The starting design is a 72-residue minibinder that lays two helices against HrcA, a bacterial heat-inducible transcription repressor.

Target sequence: MSEERKKRVLQAIVKHFVETAEPVGSNTILVSYQFHVSPATIRNDMMSLEKEGFISQPHTSAGRVPTDKGYRAFVDEIADFEKARKEAQKALVQIRKEHKTQKIRERLHEAVSLMARATNLVSFATTPDNDRTFFLGMSNVLRQPEFAQDSVRACEVIEVLEKHDNFVNTLNDLEITDKIKAFIGEENILPQTQSCSIIVTKYQKDGFEGYFGVLGPKRMRYAFNIVMVEEIKKLLNES

Starting design: DEDERLEPRFIRILRRLRRRLDRAIGDFAASGSDSDLEIVVDLAEAYALFFEIYKKFRPRFRRRRRRRRRRR

Predicted structure:
């Protein structure tokens, strides 16, 4: 009975010090780890653990910290590896999901970057969690005379690119498929995009899907840009 | 849409672009990745170009604002 309580006291000291890096006193043990004995009993258990070499004072007037012998006893006799395994399994499921999402984001970034450089347009992709529309090449469009010389159009194009939800909802309403689609000027639903053309397709990778494409002035290289979207989408789909 | 609301619209867009740039700088500072750096560079250039457009049209906004403030 007292031997079992001493193990629980050692466990509490190890847990507290691991979490806080602060030496622990008997009052903290009693209150924070739900012991239902007198304070004197906890102090006696801690004195016994100290005499046996499982805990020590790092300096006068300090609480107690585990010794190497205390940690060894915890690992060999006290630690609950089945509980730790369950916690680790749950964490690993989450880590695998985050890793897969991160890999897709990196591939999307590479595709968008290449597209923006190749077309000299704004390139975009939506992410799997649908929380973000990812743009590169805003400067490519802002340099174009259609926007540099027209203050209203400059505001409109940037506002479209800023408002993720609005842009994604518009793409959803256009019934875009895995085919390459071009929307020229007035074919666009949002009035703010009617000075622009959008070339867009759906992508699919590892159970995720989203949109991938370019946006720029109506004065663009349609054949080259459509082919470029198609070819870079093929690269995105390659593992 | 109209000129009378256009300067506040420009200023709001500049503030949003600046906030995006600040976030991208923070992301790059945390990751050190080339992709995060590319986002920083792209946003910085977009901010600079949009600011130049604002400066180009700013005198027009100022004249119209002064006429409105001299109301009858």
């Amino acid at each position: 009975m007292s031997e079992e309580r001493k193990k629980r006291v050692l466990q509490a000291i190890v847990k507290h010090f691991v979490e806080t890096a602060e030496p622990v006193g008997s009052n903290t043990i009693l209150v924070s780890y739900q012991f239902h004995v007198s304070p004197a009993t906890i102090r006696n258990d801690m004195m016994s653990l100290e005499k046996e070499g499982f805990i020590s004072q790092p300096h006068t007037s300090a609480g107690r910290v585990p010794t190497d012998k205390g940690y060894r006893a915890f690992v060999d006799e006290i630690a609950d590896f089945e509980k730790a395994r369950k916690e680790a399994q749950k964490a690993l499921v989450q880590i695998r999901k985050e890793h897969k999402t991160q890999k897709i984001r990196e591939r999307l970034h590479e595709a968008v970057s290449l597209m923006a450089r190749a077309t000299n347009l704004v390139s975009f992709a939506t992410t799997p969690d649908n929380d973000r529309t990812f743009f590169l090449g805003m400067s490519n469009v802002l340099r174009q005379p259609e926007f540099a010389q027209d203050s209203v159009r400059a505001c409109e194009v940037i506002e479209v690119l800023e408002k993720h939800d609005n842009f994604v909802n518009t793409l959803n309403d256009l019934e875009i498929t895995d085919k390459i689609k071009a929307f020229i000027g007035e074919e666009n639903i949002l009035p703010q995009t009617q000075s622009c053309s959008i070339i867009v397709t759906k992508y699919q990778k590892d159970g995720f899907e989203g949109y991938f494409g370019v946006l720029g002035p109506k004065r663009m290289r349609y054949a080259f840009n459509i082919v470029m979207v198609e070819e870079i989408k093929k690269l995105l789909n390659e593992s | 849409d109209e000129d009378e609301r256009l300067e506040p619209r420009f200023i709001r867009i500049l503030r949003r672009l600046r906030r995006r740039l600040d976030r991208a700088i923070g992301d790059f500072a945390a990751s050190g990745s080339d992709s995060d750096l590319e986002i920083v560079v792209d946003l910085a250039e977009a901010y600079a170009l949009f600011f130049e457009i604002y400066k180009k049209f700013r005198p027009r906004f100022r004249r119209r604002r002064r006429r409105r403030r001299r109301r009858r």

The binder's first helix runs along the target helix spanning S151 to E162. Its second reaches from the target's H109 across L136, M138 and L142 toward S151. Below, residues numbered above 100 belong to the target, and the rest to the binder. All structures and effects here come from prediction rather than measurement, so real binding may differ.

What does I53L + F57Y do to the starting design? I53 rests against L142, A148 and A154, and F57 against Q149 and S151. The candidate is predicted to bind much more weakly. L53 only grazes its surroundings, Y57 keeps just S151, and the binder's F50 loses L142. Leucine branches farther from the backbone than isoleucine and may fit this hydrophobic patch poorly, though the tyrosine could share the blame.

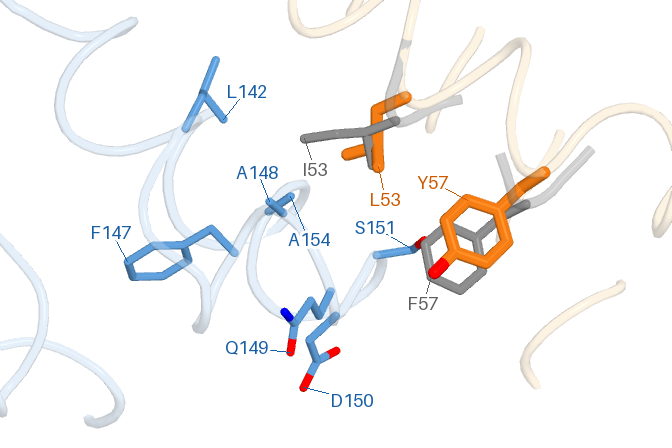
I53L + F57Y near the target's L142, A148, S151 and A154, with old side chains gray, new ones orange and target residues blue. Only one of the repeated predictions is pictured each time, with dashes for its possible hydrogen bonds; the text goes by what most predictions agree on, which may be fewer bonds.

How does R9E + F50Y fare? R9 lies against C155 and forms a salt bridge with E159, while F50 nestles among L142, A154, C155 and I158. This pair is expected to hurt badly, and the binder has no reliable predicted placement. Either change is a plausible cause: one would face E159 with another negative charge, and the other would push a hydroxyl into a greasy site.

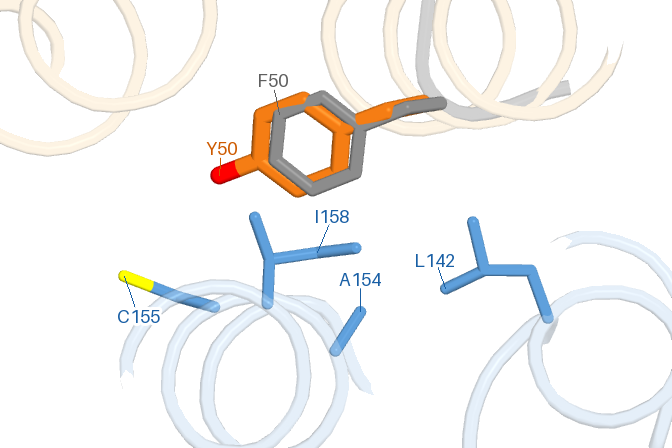
F50Y with the target's L142, A154, C155 and I158.

What about S35R + F57Y? S35 touches H109, and F57 sits by Q149 and S151. The prediction is weaker binding. R35 still meets H109, and Y57 gains a hydrogen bond to the backbone of Q149, but the binder's E38 loses its hold on H109. That loss may outweigh the new bond, although the two changes cannot be separated here.

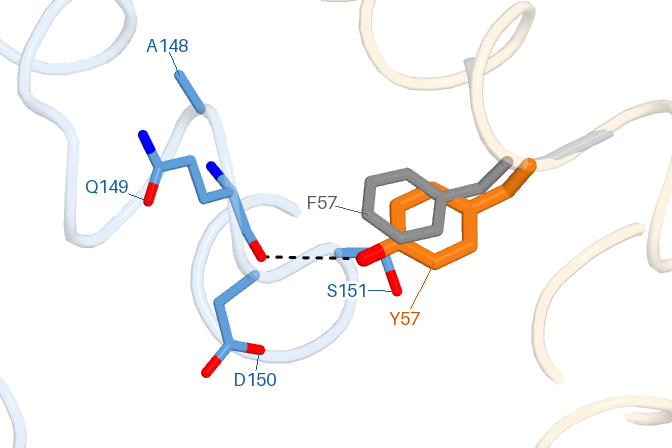
F57Y beside the target's A148, Q149, D150 and S151.

What happens with E45D + A46G? E45 only brushes S139, and A46 leans on M138. Together the changes are predicted to improve binding, and this candidate becomes the working design. D45 still only brushes S139, and G46 makes light contact with M138, S139 and L142. The gain in packing comes on the first helix, where L17 now reaches M138. Removing alanine's methyl group may let the helices settle around that methionine, though neither change is tested alone.

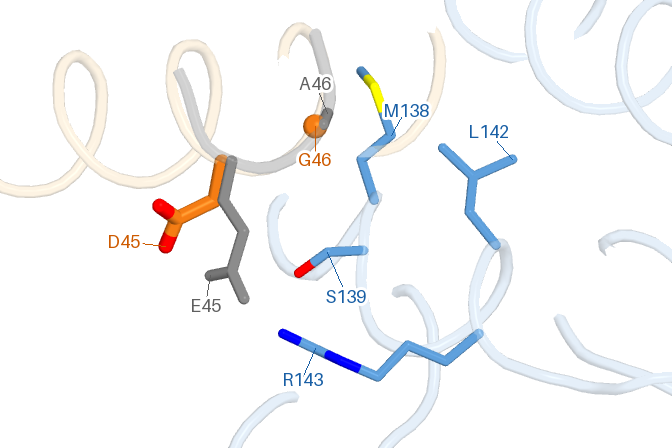
E45D + A46G near the target's M138, S139, L142 and R143.

Does I13L + S35R alter the new working design? I13 lies across C155, I158 and E159, and S35 touches H109. Predicted binding stays about the same, so the changes are not kept. Both new residues retain the old partners, and the binder's R20 picks up a salt bridge with E162 without evident benefit. Leucine seems to offer much the same hydrophobic surface as isoleucine here.

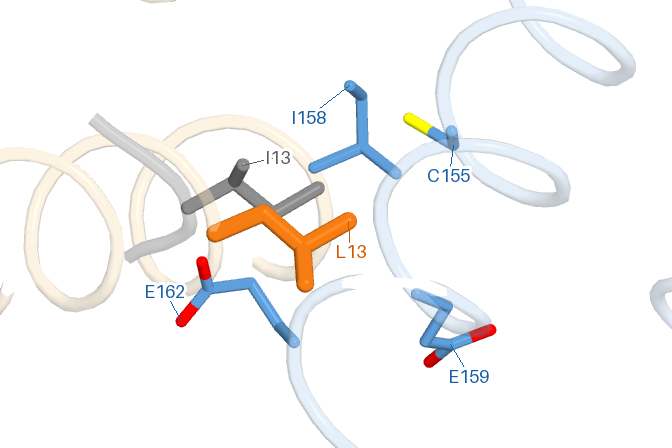
I13L against the target's C155, I158, E159 and E162.

Where does F50Y + K56M lead? F50 occupies the patch formed by L142, A154, C155 and I158, whereas K56 just skims A148 and Q149. The pair is predicted to diminish binding sharply. Y50 no longer reaches A154, M56 remains peripheral, and the binder's R16 loses its packing against E162. The tyrosine is the likelier cause, since burying a hydroxyl among nonpolar side chains is costly.

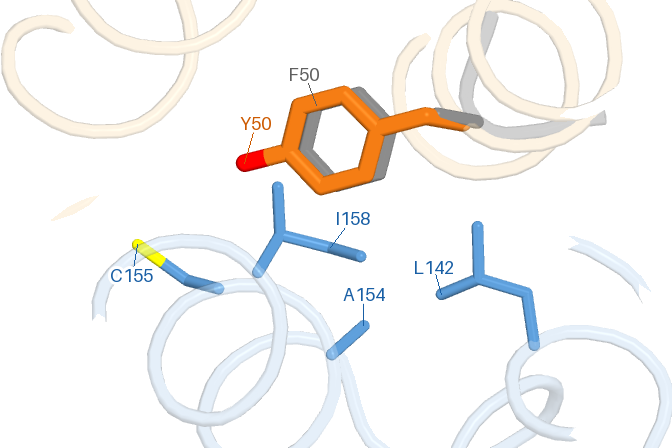
F50Y among the target's L142, A154, C155 and I158.

What comes of R20M + P59V? In the working design, R20 makes only glancing contact with L161 and E162, and P59 has no lasting contact with the target. This candidate is predicted to bind more tightly and takes over as the working design. M20 settles against E162, while V59 stays off the interface; L17 gives up E162 and F57 gives up Q149. Methionine may pack better than a loosely placed arginine, and replacing proline may steady the second helix. Either could account for the gain.

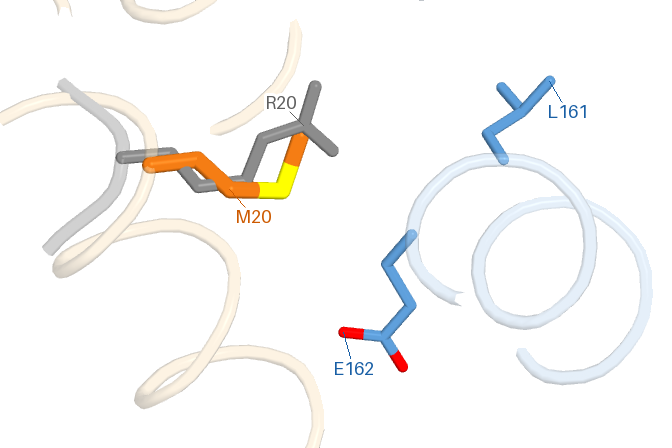
R20M next to the target's L161 and E162.

How does the interface respond to R9T + E38S? R9 touches C155 and pairs with E159. E38 hydrogen-bonds to H109 and S113 and forms a salt bridge with R117. The changes are predicted to impair binding. T9 keeps only C155, and S38 only a hydrogen bond to H109. The binder's R12 steps in to pair with E159 and E162, but also comes near the positive K163. The short, neutral replacements probably cannot make up for the original salt bridges.

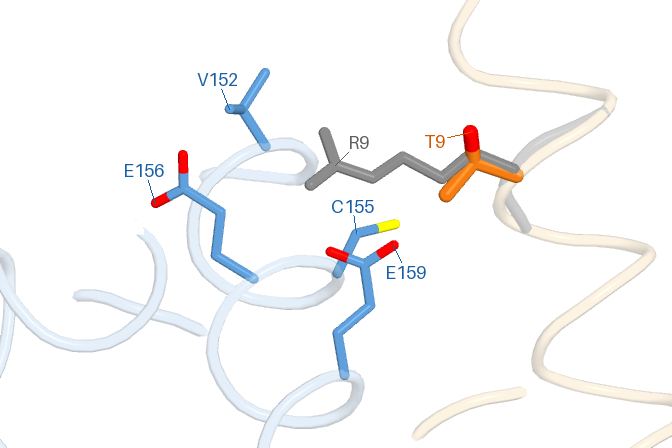
R9T near the target's V152, C155, E156 and E159.

What is the effect of S35R + L49V? S35 meets H109, and L49 lies on S139, L142 and R143. Little change in binding is expected, and the working design stands. R35 adds contact with E106, and V49 keeps leucine's partners. Meanwhile the binder's D45 gains a hydrogen bond to S139 and a salt bridge with R143, which may offset the smaller hydrophobic surface of valine.

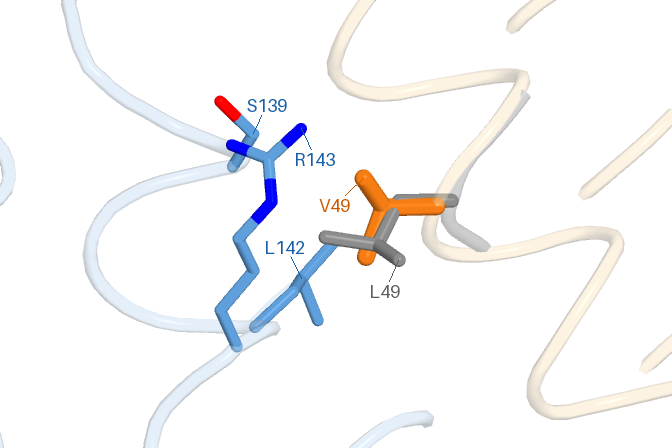
L49V with the target's S139, L142 and R143.

And R5E + I13L? R5 has no consistent target partner, while I13 covers C155, I158 and E159. The pair is expected neither to help nor to hurt. E5 stays clear of the target, which probably explains why reversing that charge matters little. L13 retains isoleucine's contacts, though the binder's F50 slips off L142.

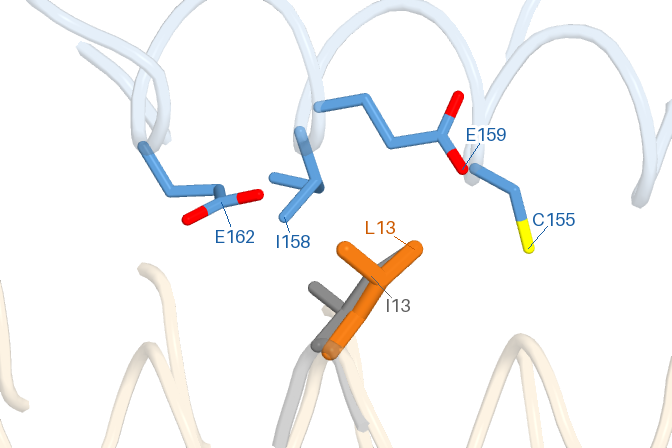
I13L alongside the target's C155, I158, E159 and E162.

What does I13L + S35R do now that M20 and V59 are present? I13 still rests on C155, I158 and E159, and S35 on H109. Once more, predicted binding is essentially unchanged. The replacements keep those partners, and F50 again loses L142. Since S35R has now been tolerated repeatedly, F57Y looks the likelier source of trouble in their earlier pairing.

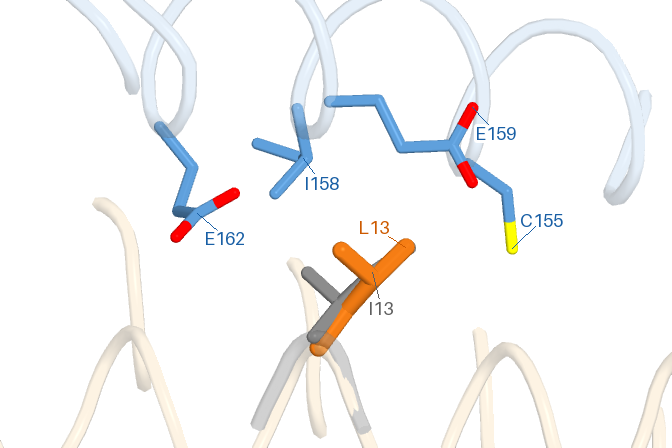
I13L facing the target's C155, I158, E159 and E162.

Does I11R + L49V make a difference? I11 makes no steady contact with the target, and L49 touches S139, L142 and R143. The candidate is predicted to bind about as well as the working design, which stays in place. R11 remains outside the interface, and V49 preserves the old contacts. D45 again engages S139 and R143, suggesting that a shorter side chain at 49 gives the aspartate room.

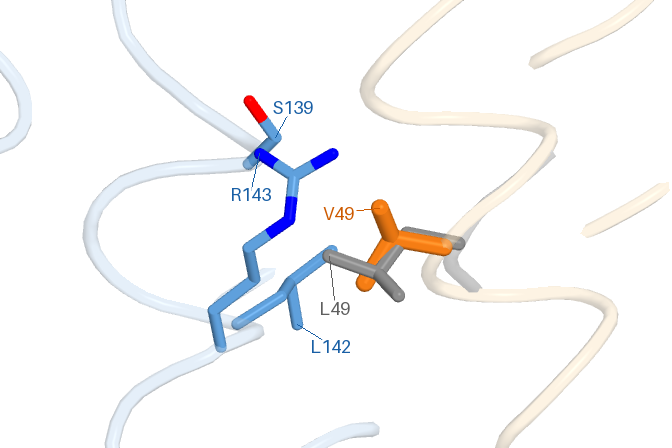
L49V beside the target's S139, L142 and R143.

How does L6T + R9H turn out? L6 sits against S151, V152 and C155, and R9 touches C155 and pairs with E159. Binding is predicted to be far weaker. T6 hardly reaches S151, and H9 moves to S151 and V152, leaving the salt bridge behind. Farther along, F10 loses C155, I13 loses E159 and L17 loses M138. The first helix appears to slide once both its hydrophobic contact and its charge pairing are weakened.

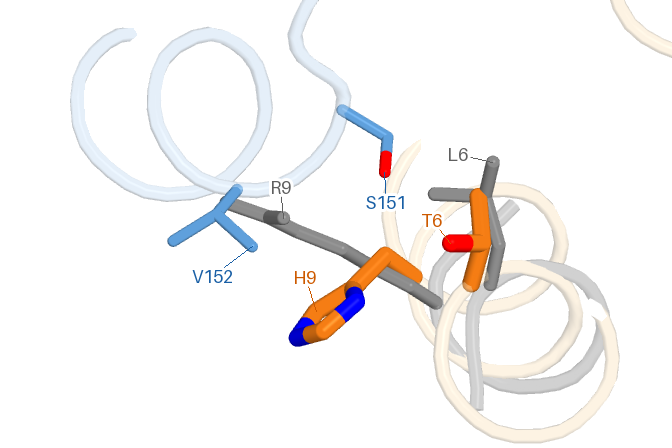
L6T + R9H near the target's S151 and V152, with the old binder laid onto the new pose.

What follows from I13L + F50I? I13 contacts C155, I158 and E159, and F50 shares C155 and I158 while also reaching L142 and A154. The combination is expected to hurt severely, and no dependable binding position emerges. I13L has been harmless in other pairings, so suspicion falls on F50I. Isoleucine is hydrophobic too, but probably cannot fill the space taken by a broad, flat ring.

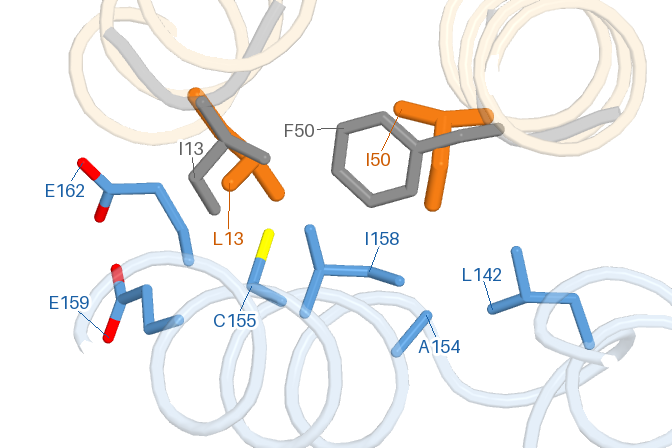
I13L + F50I with the target's L142, A154, C155, I158 and E159.

What about D45P + F57M? D45 lightly touches S139, and F57 rests on S151. This candidate is predicted to bind much more weakly. P45 and M57 make the same contacts as their predecessors, so the contacts do not explain the drop. Proline within a helix removes a backbone hydrogen bond and may distort it, though losing the ring at 57 could also matter.

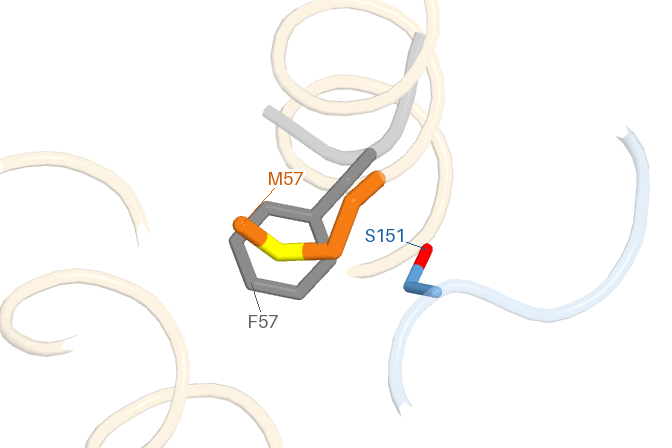
F57M beside the target's S151.

How does S35N + F50R compare with the working design? S35 touches H109, and F50 sits among L142, A154, C155 and I158. The changes are predicted to impair binding greatly, leaving the binder's placement uncertain. Position 35 has already accepted a much larger residue, so F50R is the stronger suspect. It would bring a positive charge into a hydrophobic patch that seems to suit only phenylalanine among the residues tried.

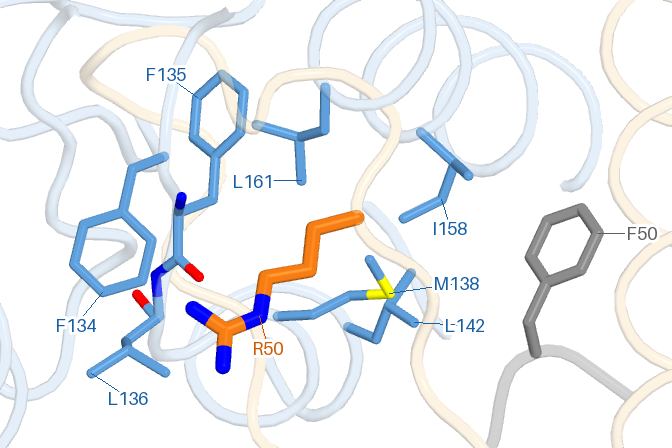
F50R laid onto the earlier design's pose, near the target's F135, L136, M138, L142, I158 and L161.

What does L6K + L49F bring? L6 lies on S151, V152 and C155, and L49 on S139, L142 and R143. A large loss of binding is predicted, and the binder shifts on the target. K6 only skims S151, while F49 trades S139 for A148. R9 leaves C155 and E159 for S151 and V152. Lysine may be a poor substitute for leucine's hydrophobic contact, the bulkier ring may displace the second helix, or both.

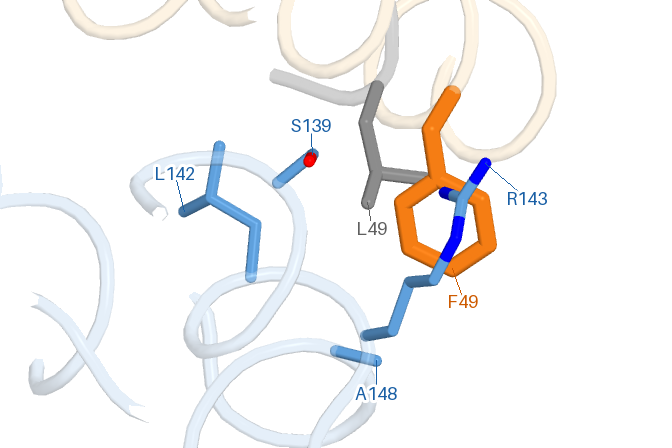
L49F near the target's S139, L142, R143 and A148.

What happens with R23E + L49A? R23 sits near the like-charged R132, and L49 touches S139, L142 and R143. Predicted binding holds roughly level, so neither change is carried forward. E23 removes the close approach of positive charges but finds no steady partner. A49 keeps the old contacts, and D45 again bonds with S139 and R143. As with valine, those polar interactions may compensate for the smaller side chain.

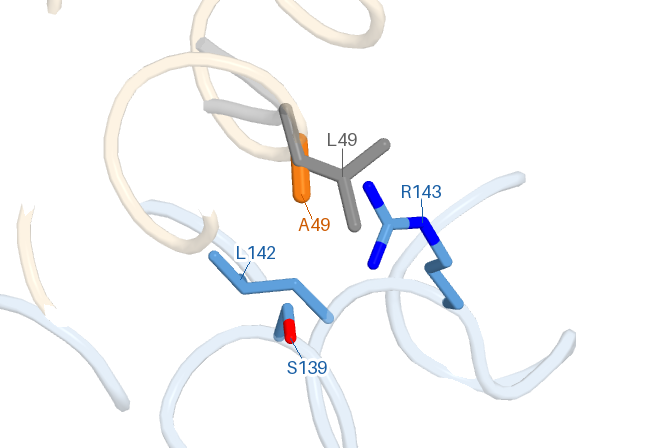
L49A against the target's S139, L142 and R143.

The best design overall carries E45D + A46G and R20M + P59V. It is predicted to bind more tightly than the starting design, and its interface is modelled with confidence.

Final design: DEDERLEPRFIRILRRLRRMLDRAIGDFAASGSDSDLEIVVDLADGYALFFEIYKKFRVRFRRRRRRRRRRR

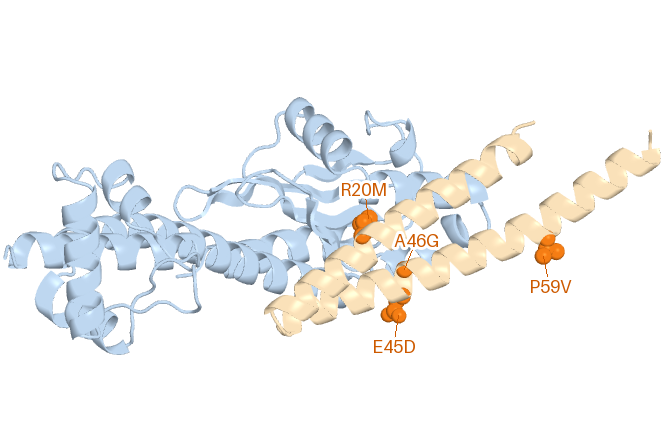
The whole final complex, with the target pale blue, the binder pale orange and the side chains that differ from the start as orange spheres.

The predictions favor a binder that covers the target's hydrophobic patch around L142, A154, C155 and I158 with closely fitting side chains. Phenylalanine at 50 is central: every candidate replacing it, whether with tyrosine, isoleucine or arginine, is predicted to bind far more weakly. L6, F10, I13, L17, I53 and F57 extend that surface, with leucine also acceptable at 13. Around it, the predictions favor long charged side chains, with R9 pairing with E159, R16 with E162, and E38 with R117 as well as H109 and S113.

The predicted gains come from smaller residues at 45 and 46, near M138 and S139, and from methionine at 20 together with valine at 59. Position 49 accepts leucine, valine or alanine, and positions 5, 11, 23 and 35 show some freedom. Because changes always come in pairs, individual blame is an inference, but the predictions argue against polar residues at 6, losing the arginine at 9, proline at 45, a bulky ring at 49, and disturbing the fit at 50, 53 or 57.